# Nanobody replacements against a rhodanese-like domain-containing protein

Target, rhodanese-like domain-containing protein: MMLKSLQERVAEAKRHCTCLSVEEAERLVRETPGVILLDVREPGEHQMDAVQGFINIPRGVLEMKLPELCPHPDHPILMHCATGGRAALSAEALKAMGYRNVHIIDATFDALKARWGQADDGQD

Starting nanobody, numbered sequentially rather than by an antibody scheme: EVQLVESGGGLVQPGGSLRLSCAASGFTSDDVFFIGWVRRAPGKGEELVARILPVIDSTYYADSVKGRFTISADISKNTAYLQMNSLRVEDTAVYYCARQDVFGYRPGEWDIWGQGTLVTVSS

Structure prediction before any mutation:
């Protein structure tokens, strides 16, 4: 039996999570005060470039840190990463812990940044 | 009414150390927020120096201060600290403590600011 590829694992994770486009994610944030916005990339990635409002909790420590920030299983959570893969795997892990209101942005960081990160400078 | 009060600024020689404090009042114990330090130096505008999200001990540092500055928080005292070591002339600035509400109306914005404390690094 061969190892499952990363692509297979990500596809499995996405079938069981709420996967949003950038536009759907913007709507969620607009309509849902207090949604927790997470960047599950590594700290170096976040430090190089980030979308305003997203809290960096790297995927590798997410299960340890998120309950300290948000011990509430129904609280809405929205996650992104570089391409959606790490976010999908993170959503799978959080659902296994009992989080019931978890969403991911199924898009590249560049696509997210292009729409989201320029909203406060008047270009849009 | 929420207030942030900075202390610990002053005059120091290059290579020296200072510890800034930011005492917060008027907060409830249930608030989830970043505390950070933003500095204004001549010719550079505003620079986020460091921030911490105390509830999960998450920190960020500007490249210009990594390895020299350490941000910390004491939740029981509602106080954040910036330990500044190996100070350089380029660190001369007014240092402002600020708060960023994690769950506020405007995620990612600094919504409460202190009055600032001057740090001067000069021989």
């Amino acid at each position: 039996m061969m190892l499952k590829s990363l692509q297979e694992r990500v596809a499995e994770a996405k079938r069981h999570c709420t996967c949003l486009s950038v536009e759907e994610a913007e709507r969620l944030v607009r309509e849902t005060p207090g949604v927790i916005l997470l960047d599950v990339r590594e700290p170096g990635e976040h430090q190089m470039d980030a979308v305003q409002g997203f809290i960096n909790i790297p995927r590798g420590v997410l299960e340890m840190k998120l309950p300290e920030l948000c011990p509430h299983p129904d609280h809405p959570i929205l996650m992104h990463c570089a391409t959606g893969g790490r976010a999908a795997l993170s959503a799978e892990a959080l659902k296994a812990m009992g989080y019931r209101n978890v969403h991911i942005i199924d898009a590249t960081f560049d696509a997210l940044k292009a729409r989201w990160g320029q909203a406060d400078d008047g270009q849009d | 009414e929420v207030q942030l009060v900075e202390s610990g600024g002053g005059l120091v020689q290059p290579g020296g150390s200072l510890r800034l404090s930011c005492a917060a009042s008027g907060f409830t114990s249930d608030d989830v927020f970043f505390i950070g330090w933003v500095r204004r130096a001549p010719g550079k505008g505003e620079e986020l120096v460091a921030r911490i999200l105390p509830v999960i001990d998450s920190t960020y540092y500007a490249d210009s201060v990594k390895g020299r500055f350490t941000i910390s928080a004491d939740i029981s005292k509602n106080t954040a600290y910036l330990q500044m070591n190996s100070l350089r002339v380029e660190d001369t600035a007014v240092y402002y403590c600020a708060r960023q509400d994690v769950f506020g109306y405007r995620p990612g914005e600094w919504d409460i600011w202190g009055q600032g404390t001057l740090v001067t690094v000069s021989s």

All structures and binding changes here come from computational prediction, not from laboratory measurement.

## CDR3 and the target strand at I36 and L37

The G108Y candidate is predicted to bind about as well as the starting nanobody. G108 in CDR3 only grazes target Q52, whereas the tyrosine rests on target L37 and hydrogen-bonds to the backbone of V35 and L37. The pose also shifts, so these contacts may come at a cost elsewhere. The start remains the working design.

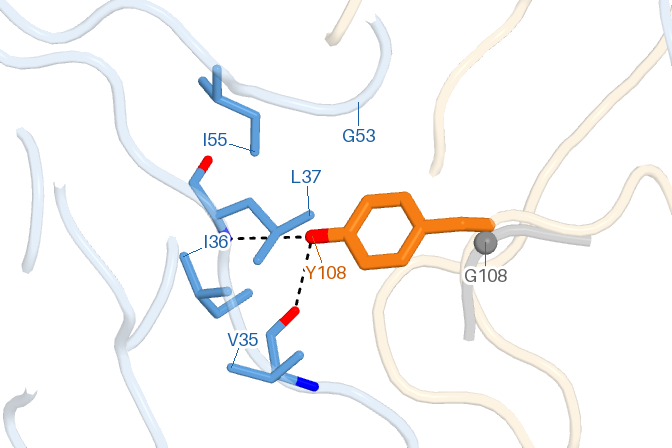
G108Y near target V35, I36, L37, G53 and I55, with the old binder laid onto the new pose (old side chain gray, new orange, target residues blue). In every panel, a dashed line is a polar contact in that particular model; a bond that most other predictions lack is treated as absent in the text.

F103G is worth a look because it impairs predicted binding. F103 in CDR3 lies against target I36 and H75, and with glycine the nanobody cannot be placed reliably. Removing the ring probably costs a hydrophobic anchor and loosens the loop.

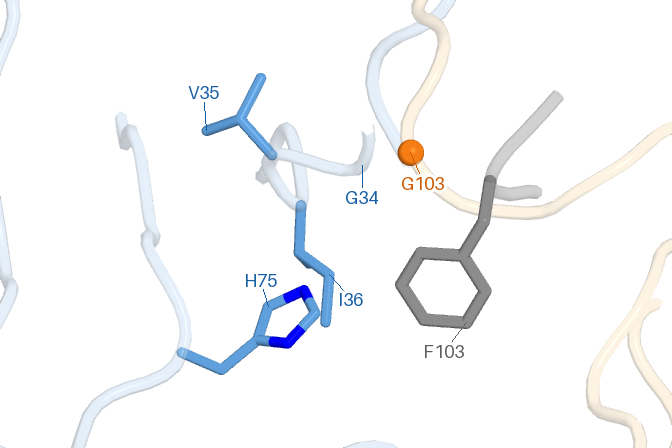
F103G with target G34, V35, I36 and H75.

For the binder carrying P107S, modelled association is less favorable than for the working design. P107 in CDR3 just brushes target L37, yet serine leaves the binding mode uncertain. So light a contact hardly explains the loss, and proline may matter more for restraining the loop.

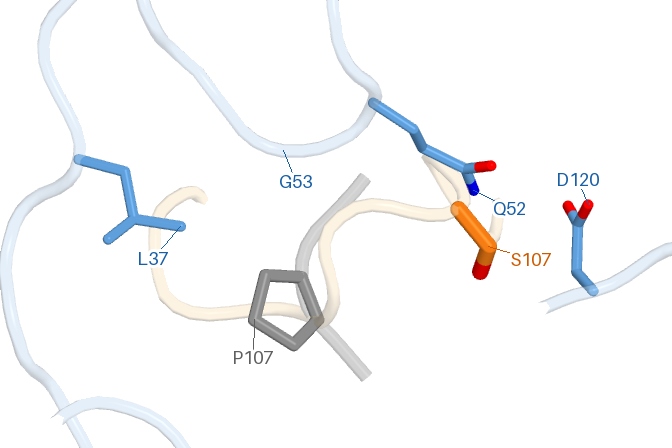
P107S laid onto the earlier pose, near target L37, Q52, G53 and D120.

## CDR2, CDR3 and the surfaces around target L69 and L37

For V55L, the call is far better predicted binding. V55 in CDR2 touches target L69, while the longer leucine also reaches its helix neighbor E68. Binder S58 gains a hydrogen bond to the backbone of target N56, suggesting that the loop seats better, although binder D63 now lies near the like-charged target D49. This candidate becomes the working design.

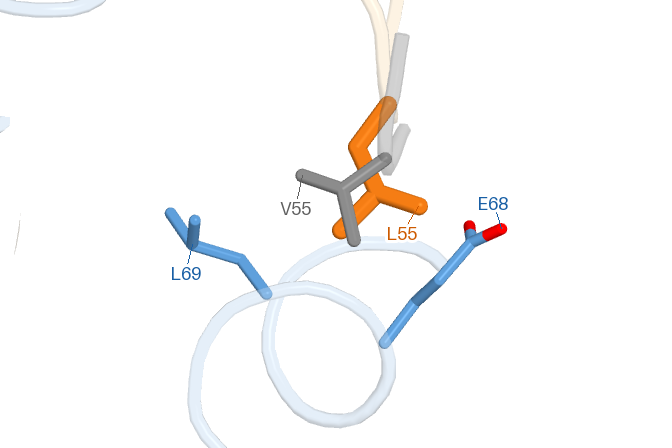
V55L with target E68 and L69.

The F103L candidate is a better predicted binder than the working design and is carried forward. In the working design, phenylalanine contacts target I36, C70, H72 and H75. Leucine keeps all but H72, and binder Y105 settles onto target L37. A smaller side chain that is still hydrophobic may let CDR3 fit more closely along the strand.

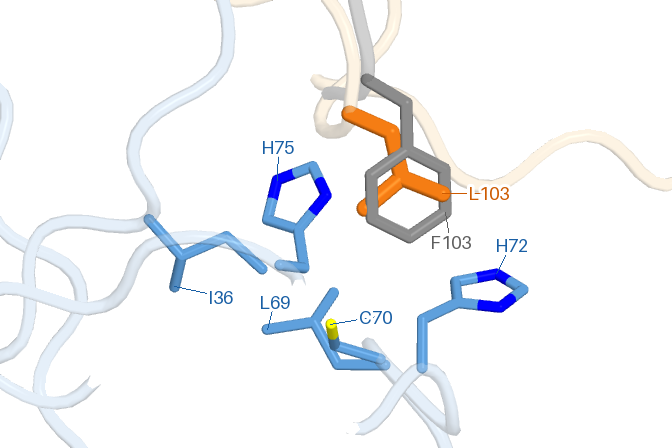
F103L with target I36, L69, C70, H72 and H75.

Y105S deserves attention because it weakens computed binding. Serine keeps the main-chain hydrogen bond to target G34 but gives up the ring's packing against L37, a plausible cause of the drop. Elsewhere, binder R51 moves its hydrogen bond from target G53 to F54, and binder P107 meets target L37. Binder T59 loses its hydrogen bond to target H46, and binder D63 its salt bridge to target K113.

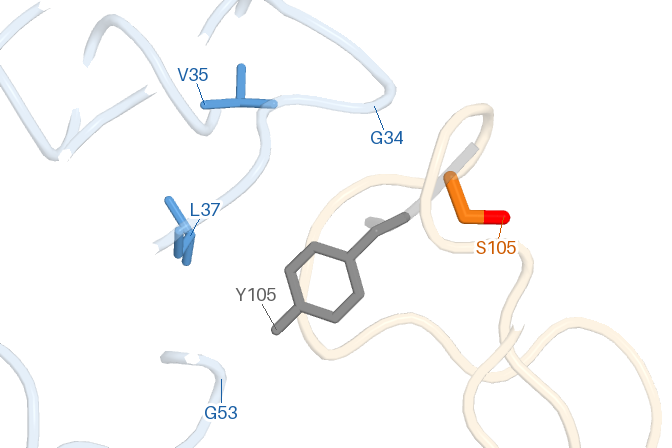
Y105S with target G34, V35, L37 and G53.

With L55Y, predicted association is strongly disfavored relative to the working design. Both side chains lie against target E68, so the local contact does not explain the result. Binder Y105 gains packing on target G53, but binder R51 loses its hydrogen bond there and binder D63 its salt bridge to target K113. The bulky ring may disturb how CDR2 sits.

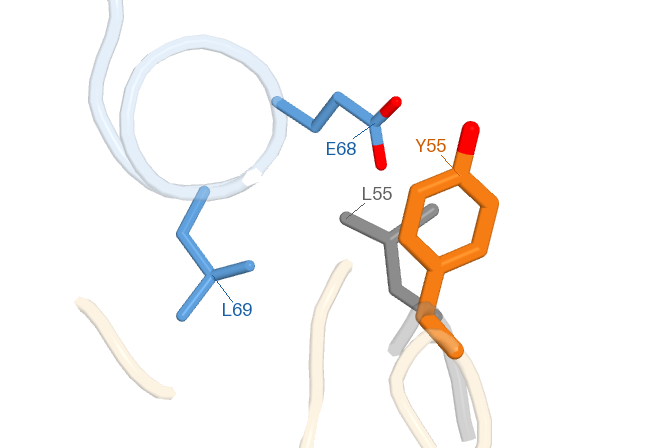
L55Y with target E68 and L69.

For L53Y, the prediction is far worse binding. L53 in CDR2 nestles against target I55 and L69, and the tyrosine variant yields no dependable complex. This nonpolar patch probably has too little room for a large ring with a polar tip.

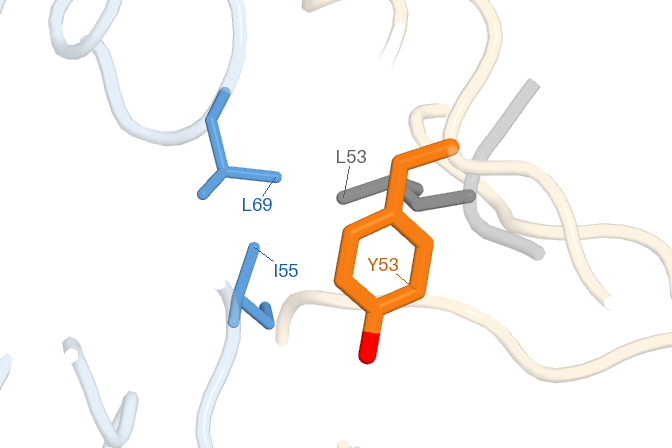
L53Y with target I55 and L69.

The Y105D candidate is expected to bind far less well than the working design. Y105 covers target L37 and shares a backbone hydrogen bond with G34, whereas aspartate gives no convincing bound arrangement. A short, charged side chain is likely a poor partner for the target's leucine.

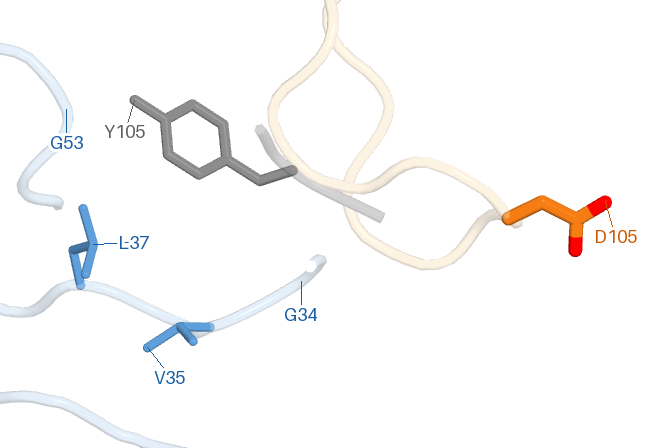
Y105D laid onto the earlier pose, near target G34, V35, L37 and G53.

L103V is notable because it sharply reduces predicted binding. Leucine reaches target I36, C70 and H75, but with valine the nanobody's placement becomes uncertain. Valine is shorter and branches next to the backbone, so it may fail to span the patch. Together with glycine and phenylalanine, it suggests that this position needs hydrophobic reach, with no benefit from aromatic bulk.

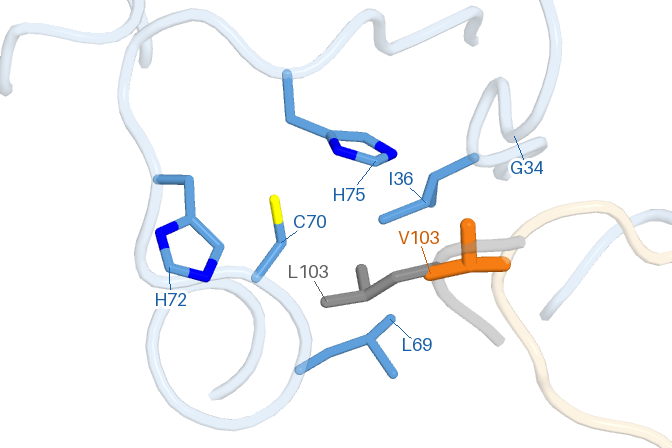
L103V with target G34, I36, L69, C70, H72 and H75.

## The target loops around G53 and G34

For the binder carrying R51N, computed association falls below that of the working design. R51 in CDR2 lies against target G53 and hydrogen-bonds to its backbone, while asparagine makes no lasting contact with the target. The amide can also donate hydrogen bonds, but it is probably too short to deliver one here.

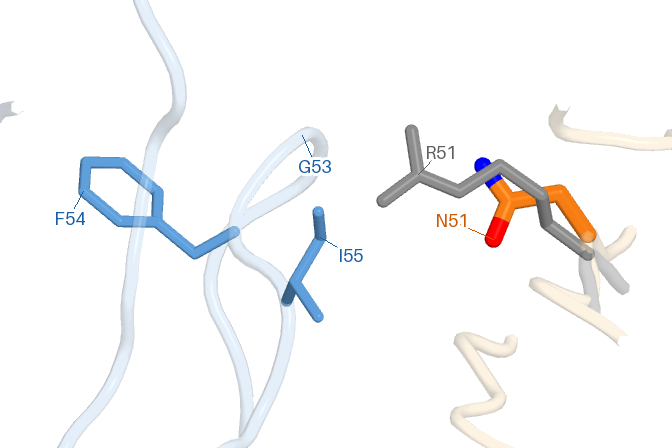
R51N with target G53, F54 and I55.

For Y105H, the call is much weaker predicted binding. The backbone bond to target G34 survives, but the packing on L37 disappears. So do the hydrogen bond from binder R51 to target G53 and the salt bridge from binder D63 to target K113. Histidine's smaller, more polar ring seems unable to stand in for tyrosine.

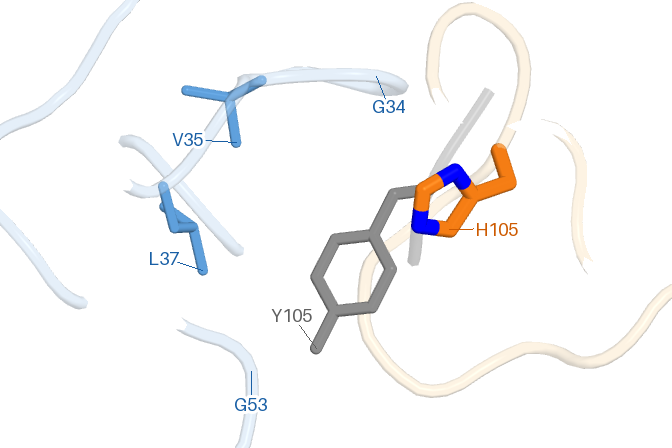
Y105H with target G34, V35, L37 and G53.

The L53V candidate is predicted to bind better than the working design and takes its place. Valine keeps the contact with target I55 and gives up L69, while binder V102 gains packing on target I36. Given the tyrosine result, a compact residue may help the neighboring loops settle. The salt bridge from binder D63 to target K113 is lost here too, so it appears dispensable.

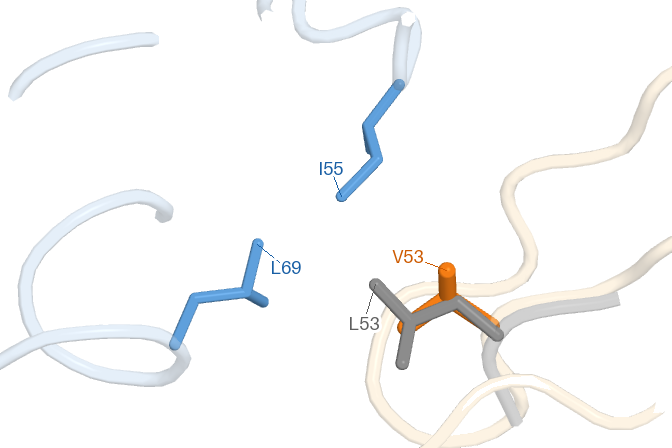
L53V with target I55 and L69.

R51L is worth a look because it severely impairs modelled binding. Arginine hydrogen-bonds to the backbone of target G53, which a leucine side chain cannot do, and no trustworthy pose emerges for the variant. Taken with asparagine, this suggests that the position needs both length and a hydrogen-bond donor.

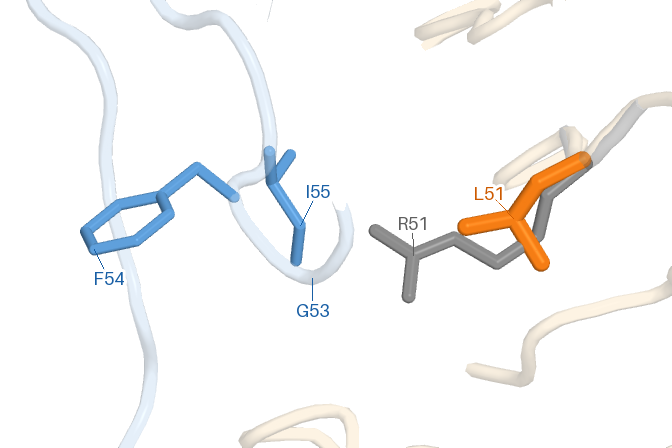
R51L laid onto the earlier pose, near target G53, F54 and I55.

With P107M, predicted association is far less favorable than for the working design. P107 now rests on target V29 in a helix, and methionine leaves the complex poorly defined. Since both a small polar replacement and a long hydrophobic one lose ground, proline's rigid ring is probably what counts.

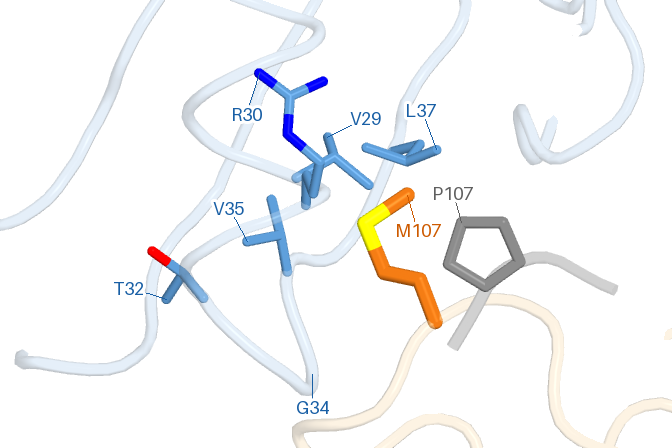
P107M laid onto the earlier pose, near target V29, R30, T32, G34, V35 and L37.

For S58L, the computed verdict is far worse binding. S58 in CDR2 hydrogen-bonds to the backbone of target N56, and the leucine variant finds no clear seat on the target. Leucine removes the hydroxyl and adds nonpolar bulk, either of which could spoil a close approach to the target's main chain.

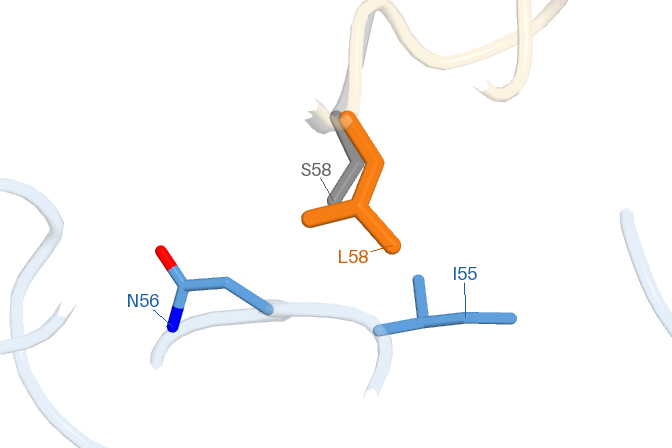
S58L laid onto the earlier pose, near target I55 and N56.

## CDR1 at target L69 and CDR3 at target L37

The V32P candidate is a better predicted binder than the working design and is kept. At this CDR1 position, valine and proline both touch target L69, so the contacts do not account for the gain. Proline may hold the loop in a shape suited to binding.

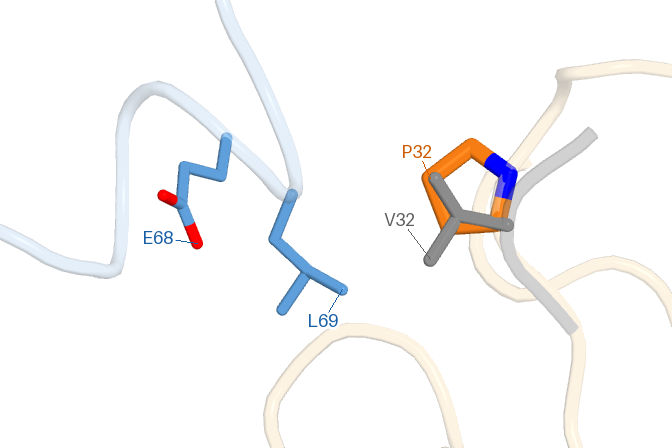
V32P with target E68 and L69.

Y105W merits attention because it greatly weakens predicted binding. In place of tyrosine's contacts with target G34 and L37, tryptophan lies against target L28, P76 and N101 in a shifted pose, with a backbone hydrogen bond to target H103. Binder D63 moves away from the like-charged target D49, but binder R51 and T59 lose their hydrogen bonds to target G53 and H46. The larger ring may not fit the original site, and its new contacts apparently do not compensate.

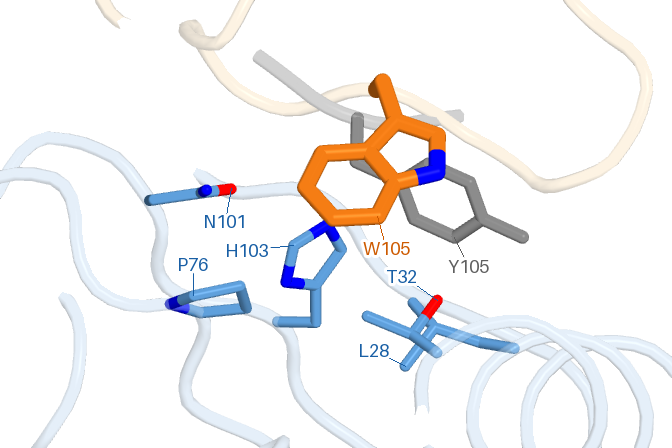
Y105W near target L28, T32, P76, N101 and H103, with the old binder laid onto the new pose.

## The interface as a whole

The top-ranked design carries V32P+L53V+V55L+F103L. It is predicted to bind far better than the start, and its interface is modelled with confidence.

Final sequence: EVQLVESGGGLVQPGGSLRLSCAASGFTSDDPFFIGWVRRAPGKGEELVARIVPLIDSTYYADSVKGRFTISADISKNTAYLQMNSLRVEDTAVYYCARQDVLGYRPGEWDIWGQGTLVTVSS

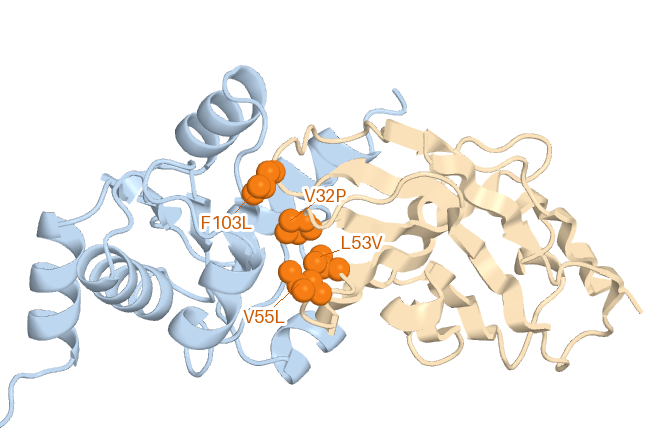
The whole final complex, with the target pale blue, the binder pale orange and the side chains that differ from the start as orange spheres.

The predictions favor well-sized aliphatic side chains on the target's hydrophobic patches. Leucine ranks best among the residues tried at binder position 103, against target I36, C70 and H75, and at position 55, against target E68. Position 53 prefers the smaller valine, which shares target I55 with binder F34. Proline is favored at binder positions 32 and 107, beside target L69 and V29 respectively, possibly for its control of loop shape.

Hydrogen bonds to the target's backbone also appear to carry the interface. The predictions favor the long binder R51 at target G53 and the small, polar binder S58 at target N56. They also favor binder Y105, whose main chain pairs with target G34 while its ring covers L37. Other contacts, such as binder I56 on target I57, binder Y60 on target A50 and Q52, and binder V102 on target I36 and L69, are untested by replacement.

On these predictions, the things to avoid are tyrosine at binder positions 53 and 55, side chains shorter than leucine at 103, and nonpolar residues at 51 and 58. Every replacement tried for binder Y105 or P107 also lowers predicted binding. Matching each side chain's size and chemistry to its site is favored over adding contacts that come with a shift in pose.